# Designing an antibody Fv against CutA

The target is the cation tolerance protein CutA from an unclassified Candidatus Omnitrophota bacterium.

Target sequence: MQGVVVLTTAPDLKSANAIAKSLVTQKLAACVSVRSGFVSTYSWKGKIEKSNETVLLIKTLKKKFQGVKKAIRAMHPYELPEIIALPMVEVSKEYLSWMAEAVG

Starting Fv, with VH and VL each numbered sequentially: VH: QVQLQESGPGLVKPSETLSLTCTVSGYSISNGQIWGWIRQPPGKGLEWIGSINGSGYSYYNPSLKTRVTISVDTSKNQFSLKLSSVTAADTAVYYCARQRKPSQPHGGNGDSPLDIWGQGTMVTVSS VL: QSALTQPPSASGSPGQSVTISCTGTSSVLGEYSYVSWYQQHPGKAPKLMIYETDERPSGVPDRFSGSKSGNTASLTVSGLQAEDEADYYCSSNPGVLTLVFGGGTKLTVL

The two are predicted to dock like this:
């Protein structure tokens, strides 16, 4: 049983909170932490772009990733949003057990 | 191939609710795009009213937010507009449109163009 | 009043070029903002001509071009033709998925 943190960004807190609530309600995520105040700098068509974003840290199990991705794409305001998973290389046993029960 | 068609009463009495429906053909309303309502008073410019995604999550012009409800019916491939407490100032041509999501992967300030429009329906608010 | 300012009218002769401006504050039309342009003939729905400031949808001729410098976006129509006579609106997204339109420019082909 492997935990992951799935990262996505949203254009504002309203969109982020809607995604967070949907994922937890569907038992696709155990917890979603949301933080505004990020600036994303990226290349687009040969130019440097910047945007203000809200980051979502989605704590779940690796086996839930495809469901999380599908749910995000269904409601995300971007055509091609960032959706990446980071493995939990170390996690306390009790927290991992709680996550597994929450997404059960 | 994709077509949008507005329908609803052309005349609404003051203080009542304006109600319009947009029927989408040649494209599934739940295919991940955004669906918008725009109006244009006679001889004047365009005003965005609000938009809705296929999951029912809506976005409103702040100046109209307290009076506007947009909803989606995926089984009929339709979305609708209700504008409450209308006055003569709400007399306009009402358009529905498909609103594209920003293409940029981090597109918080990205463009959301209206790439397909209905032909518009005139709504007059009069006693 | 509109948060995007356009001249109320513009004109040119057949074959000439005309540029229509669209100006806003940094919160509406800033360094990292994008602009779309719409053409509207009398009695007709608007048609998207430019998106992402300088991209053309399929079917829009390359004599329509867009650009942006500072807080001003521009639509340039080169090789003017009679059918280009229409109203032109700019738009931007000052907040998430919110749209604002300019007041419109009536283009007359002389």

All structures and binding effects below are model predictions, not experimental findings.

## CDR-H2 and the light-chain loops

The first variant, VH N53→L + VL Y32→R, increased predicted affinity. VH N53 had only grazed target M75, whereas leucine packed against target P77, a sensible nonpolar partner. At VL 32, tyrosine had rested on target E49 and K50; arginine kept the K50 contact and hydrogen-bonded to the I48 backbone. Either mutation could have been responsible, and both entered the parent sequence, the running best on which each new variant was built.

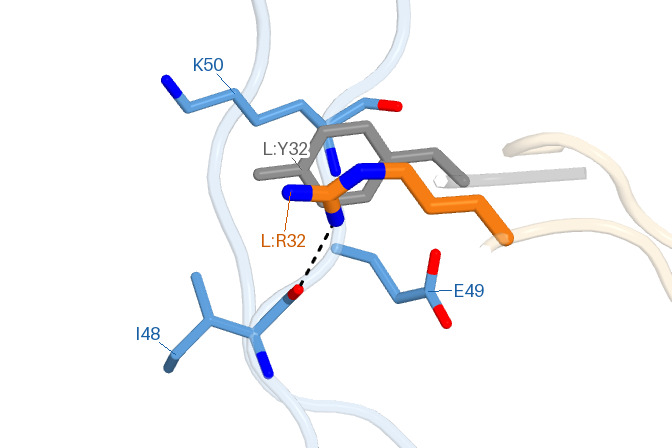
VL Y32→R beside target I48, E49 and K50, with the old side chain gray, the new one orange and target residues blue. The close-ups each come from a single predicted structure, whose polar contacts are dashed; the text follows the consensus of the predictions, so the two can differ.

With VH G32→Y + VH Y57→D, predicted affinity decreased. The new tyrosine in CDR-H1 reached target R73 and A74. However, VH Y57 had covered target K14, S15, A18 and M75 and hydrogen-bonded to the M75 backbone, and aspartate hardly reached that surface. Losing the broad aromatic contact probably outweighed the gain, so the parent sequence was kept.

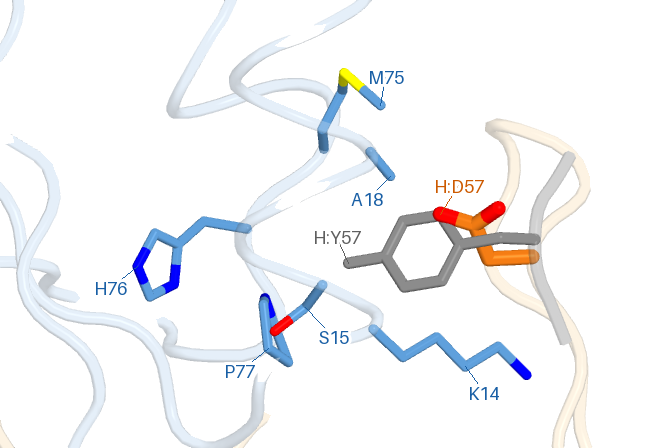
VH Y57→D with target K14, S15, A18, M75, H76 and P77.

VH L53→E + VL E52→D was predicted to destabilize the complex severely. Glutamate at VH 53 lay against target M75 in place of the leucine contact with P77, and VH Y57 and S58 lost contacts nearby. The shorter acid at VL 52 still formed a salt bridge with target K45. That makes a charge on a nonpolar patch the likelier problem, although the mutations were not separated.

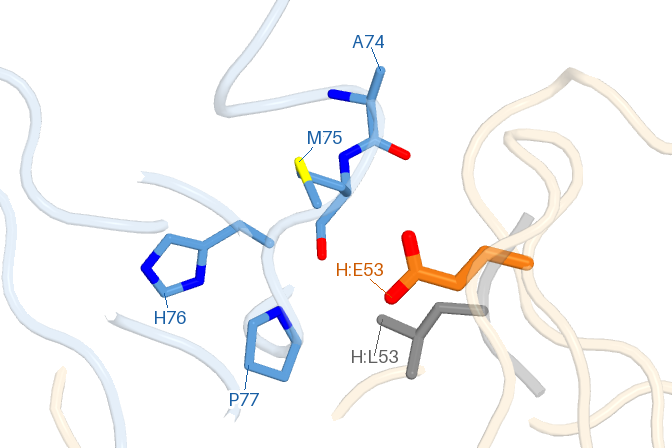
VH L53→E with target A74, M75, H76 and P77.

## The CDR-H3 loop and its neighbors

Predicted affinity fell sharply for VH P105→V + VL R32→S. Proline had packed on target W44, but valine contacted L80 instead, and the hydrogen bonds from VH Q104 to target Y42 and from VH H106 to target T9 disappeared. Proline restricts the backbone, so it may have been holding this stretch of loop in position. Serine at VL 32 also lost steady contact with the target.

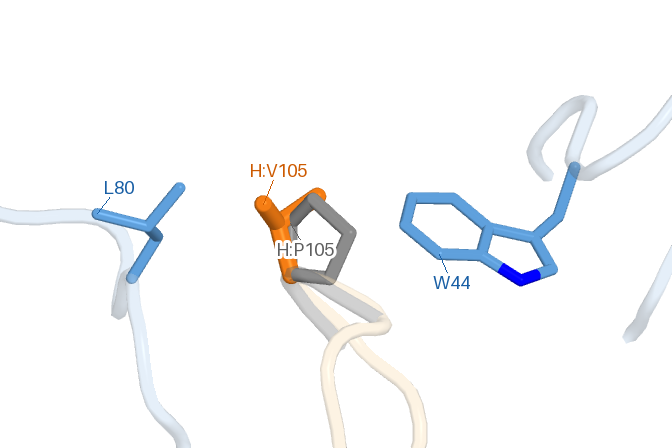
VH P105→V with target W44 and L80.

VH H106→I + VH G107→W produced a large decrease in predicted affinity. Histidine had hydrogen-bonded to target T9 and E53 while packing against S40, Y42 and E82. Isoleucine, whose side chain cannot hydrogen-bond, retained only packing on Y42 and E53. Tryptophan replaced a glycine that made little contact and spread across target T9 to P11 and H76 to Y78. Those new contacts apparently could not compensate for removing the histidine or accommodating so much bulk.

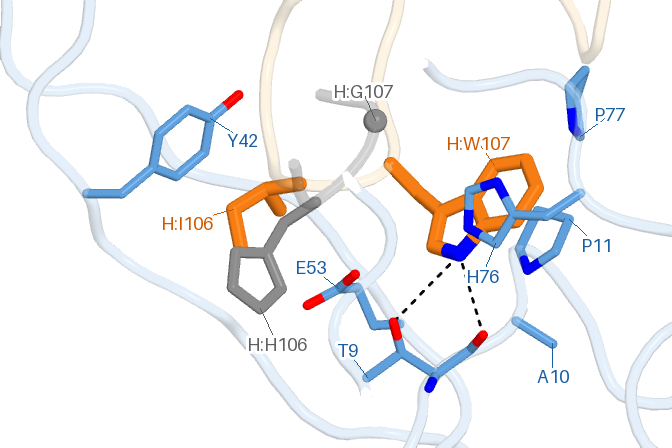
VH H106→I + VH G107→W with target T9, A10, P11, Y42, E53, H76 and P77.

The next variant, VH S103→R + VH P113→A, was predicted to stabilize the complex, and both mutations were carried forward. Arginine packed on target W44, as serine had, and VH 113 made no steady target contact before or after. Arginine can lie favorably against an aromatic ring, but it also placed a positive charge near target K45, and VH Q104 lost its hydrogen bond to target Y42. The contacts do not explain this gain well.

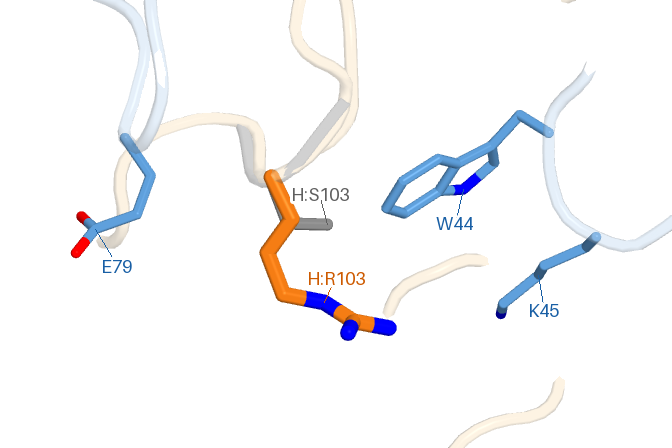
VH S103→R with target W44, K45 and E79.

For VH S58→G + VH G108→R, predicted affinity dropped steeply. Both positions kept their backbone hydrogen bonds, to target K14 and Y78 respectively, and arginine added contacts with target P11 and N52. Elsewhere, VH Y59 let go of target D12, and VH Y57 lost its bond to the target M75 backbone. The bulky arginine may have shifted the Fv, or the new glycine may have loosened CDR-H2.

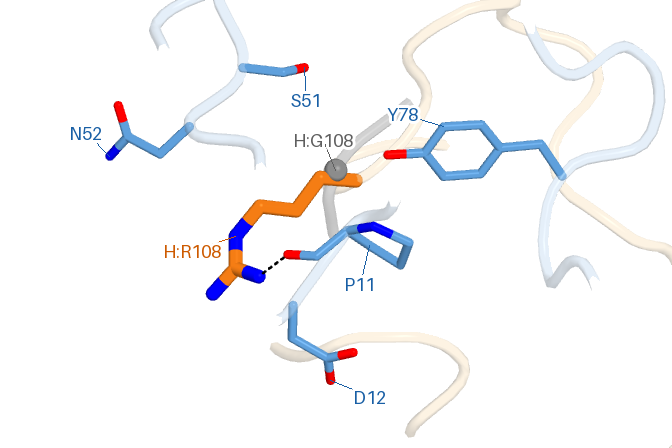
VH G108→R with target P11, D12, S51, N52 and Y78.

VH Q104→G + VL E52→T was predicted to be strongly destabilizing. Glutamine had packed against target Y42 and W44, while glycine only brushed W44 and L80. Threonine still touched target K45 but could not form the salt bridge that glutamate had made. Aromatic packing and charge pairing were lost together, along with some CDR-H2 contacts, so the cost cannot be assigned to one mutation.

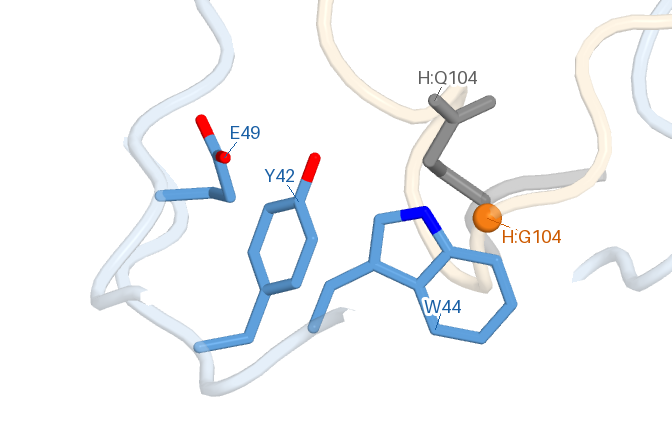
VH Q104→G with target Y42, W44 and E49.

## The rim near target K50 and M75

VL R32→N alone left predicted affinity essentially unchanged. In this parent sequence the arginine made only glancing contact with target K50, and asparagine was similarly distant from E49 and K50. The arginine therefore seemed to contribute little here, which hints that VH L53 mattered more in the first variant. The parent sequence kept VL R32.

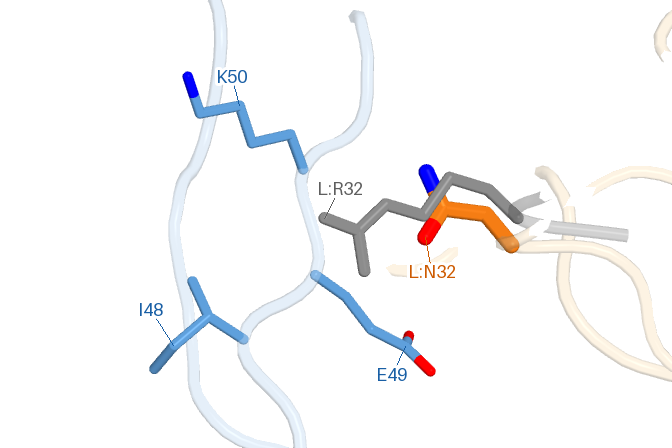
VL R32→N with target I48, E49 and K50.

Predicted affinity increased with VH G56→Y. Glycine had made no steady contact, whereas the tyrosine packed against target M75. Methionine is a good partner for an aromatic ring, and the new side chain probably extended the nonpolar surface already supplied by VH L53 and Y57. This gain belonged to a single mutation, which joined the parent sequence.

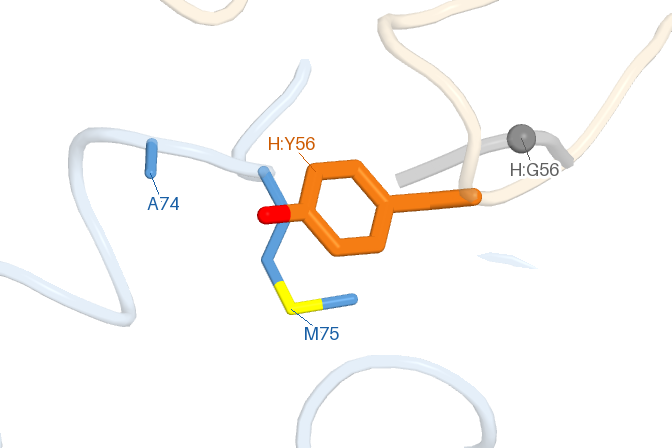
VH G56→Y with target A74 and M75.

## Around target W44, K45 and P77

VH P105→W decreased predicted affinity. The tryptophan settled on target L80 and P81 rather than on W44, where proline had been. Although VL Y34 gained contacts, VH R103 left target W44, VH Q104 left target Y42, and VH H106 lost its hydrogen bond to target T9. As with valine, replacing the proline appeared to disturb its neighbors.

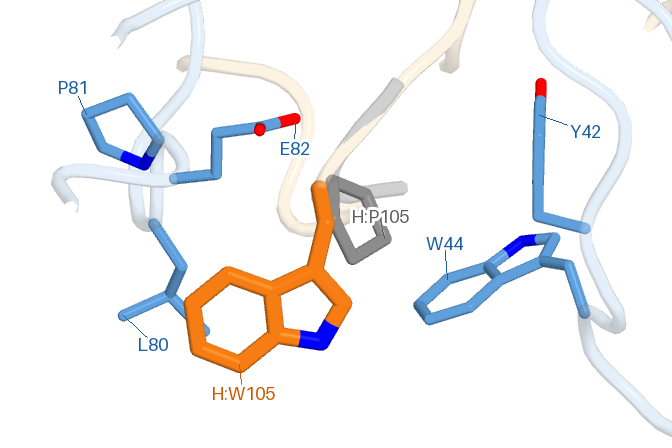
VH P105→W with target Y42, W44, L80, P81 and E82.

VL R32→Y + VL E55→D made no appreciable difference to predicted affinity and was not adopted. In this parent sequence, arginine had packed on target K50 and bonded to its backbone; the restored tyrosine packed on E49 and K50. Aspartate at VL 55 gave up packing on target K45 but preserved the salt bridge. This suggests that VL 32 is tolerant and that charge matters more than length at VL 55.

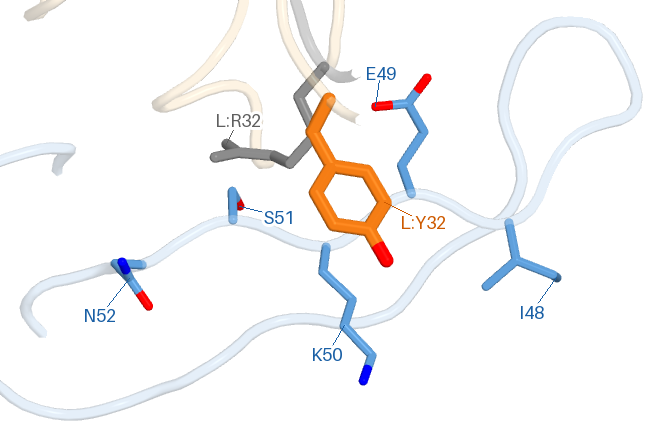
VL R32→Y with target I48, E49, K50, S51 and N52.

The combination VH Q104→V + VL D54→Y was predicted to destabilize the complex. Valine kept the contact with target W44 but exchanged Y42 for Y78, and VH R103 came off target W44. Tyrosine at VL 54 made no steady contact, removing a salt bridge to target K45. Like the earlier glycine variant, this one changed VH 104 and removed an acid together, so either could account for the decrease.

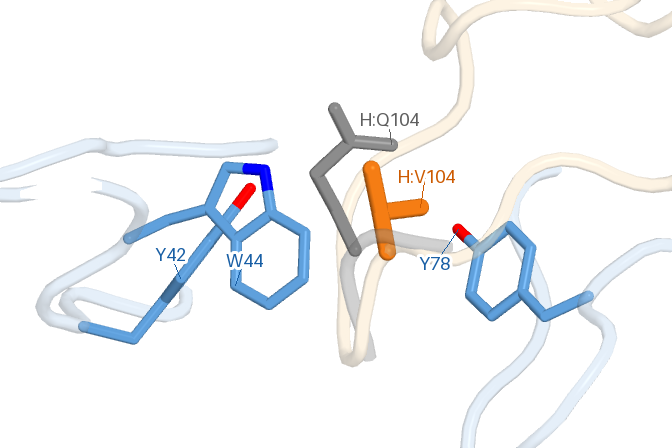
VH Q104→V with target Y42, W44 and Y78.

With VH P105→L, predicted affinity decreased. Leucine contacted target L80 in place of W44, and the same neighboring contacts of VH R103, Q104 and H106 were lost as with tryptophan. New hydrogen bonds to target E82 and E53 did not make up for them. Valine, tryptophan and leucine all moved toward L80, suggesting that proline provided a loop shape that hydrophobic bulk could not replace.

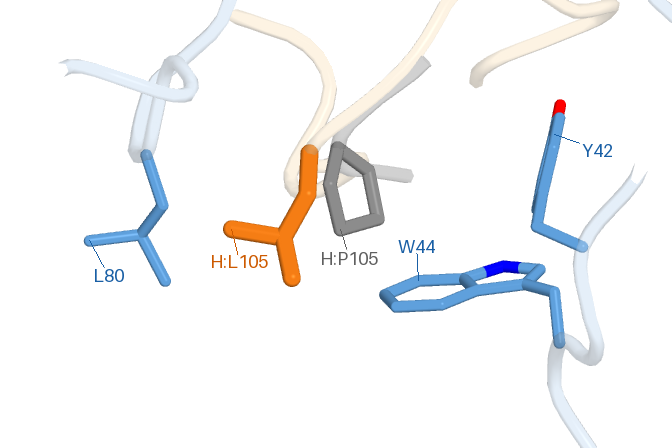
VH P105→L with target Y42, W44 and L80.

VH K101→N + VL L97→R lowered predicted affinity. Lysine had stretched along target P77, Y78 and E79 and hydrogen-bonded to the H76 backbone. The shorter asparagine bonded to the P77 backbone instead and lost Y78. VL L97 had also packed on target P77, but arginine found no steady contact. Both mutations plausibly weakened the fit around this loop, and neither was kept.

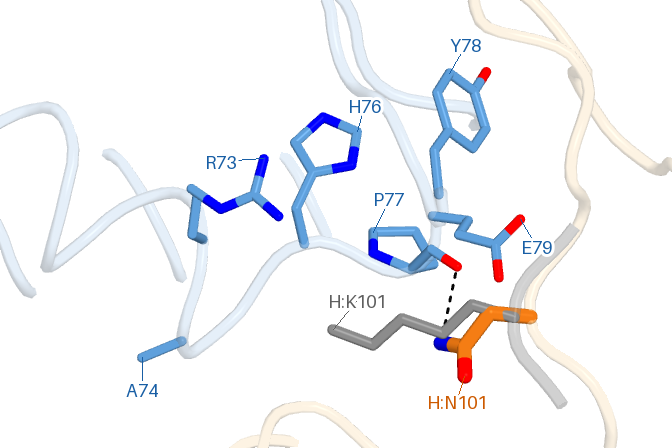
VH K101→N with target R73, A74, H76, P77, Y78 and E79.

## What the predictions favor against CutA

The best design carried VH N53→L + VH G56→Y + VH S103→R + VH P113→A + VL Y32→R. Its predicted affinity was far higher than that of the starting Fv, and its interface was modelled with confidence.

Final sequence: VH: QVQLQESGPGLVKPSETLSLTCTVSGYSISNGQIWGWIRQPPGKGLEWIGSILGSYYSYYNPSLKTRVTISVDTSKNQFSLKLSSVTAADTAVYYCARQRKPRQPHGGNGDSALDIWGQGTMVTVSS VL: QSALTQPPSASGSPGQSVTISCTGTSSVLGERSYVSWYQQHPGKAPKLMIYETDERPSGVPDRFSGSKSGNTASLTVSGLQAEDEADYYCSSNPGVLTLVFGGGTKLTVL

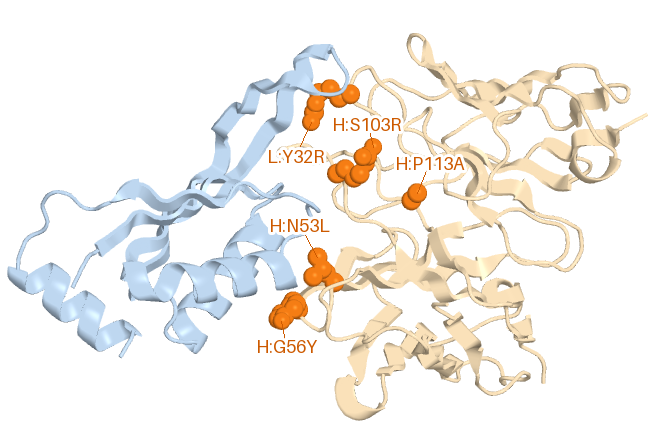
The whole final complex, with the target pale blue, the Fv pale orange and side chains that differ from the start shown as orange spheres.

The predictions favor nonpolar and aromatic side chains around target M75 and P77: VH L53, Y56 and Y57, together with VL L97. Of these, only VH Y56 was tested alone. Variants that put charged residues at VH 53, VH 57 or VL 97 all fared worse, though each carried a second mutation.

In CDR-H3, the clearest preference is for proline at VH 105, against target W44. The models also favor a long lysine at VH 101, glutamine at VH 104 against target Y42 and W44, and histidine at VH 106 for hydrogen bonds to target T9 and E53. VH R103 and A113 helped as a pair, for unclear reasons.

On the light chain, the predictions favor acids at VL 52, 54 and 55 around target K45, while VL 32 accepts several side chains. They argue against removing those acids, replacing VH P105, or putting bulky residues at VH G107 and G108, where added contacts came with much lower predicted affinity.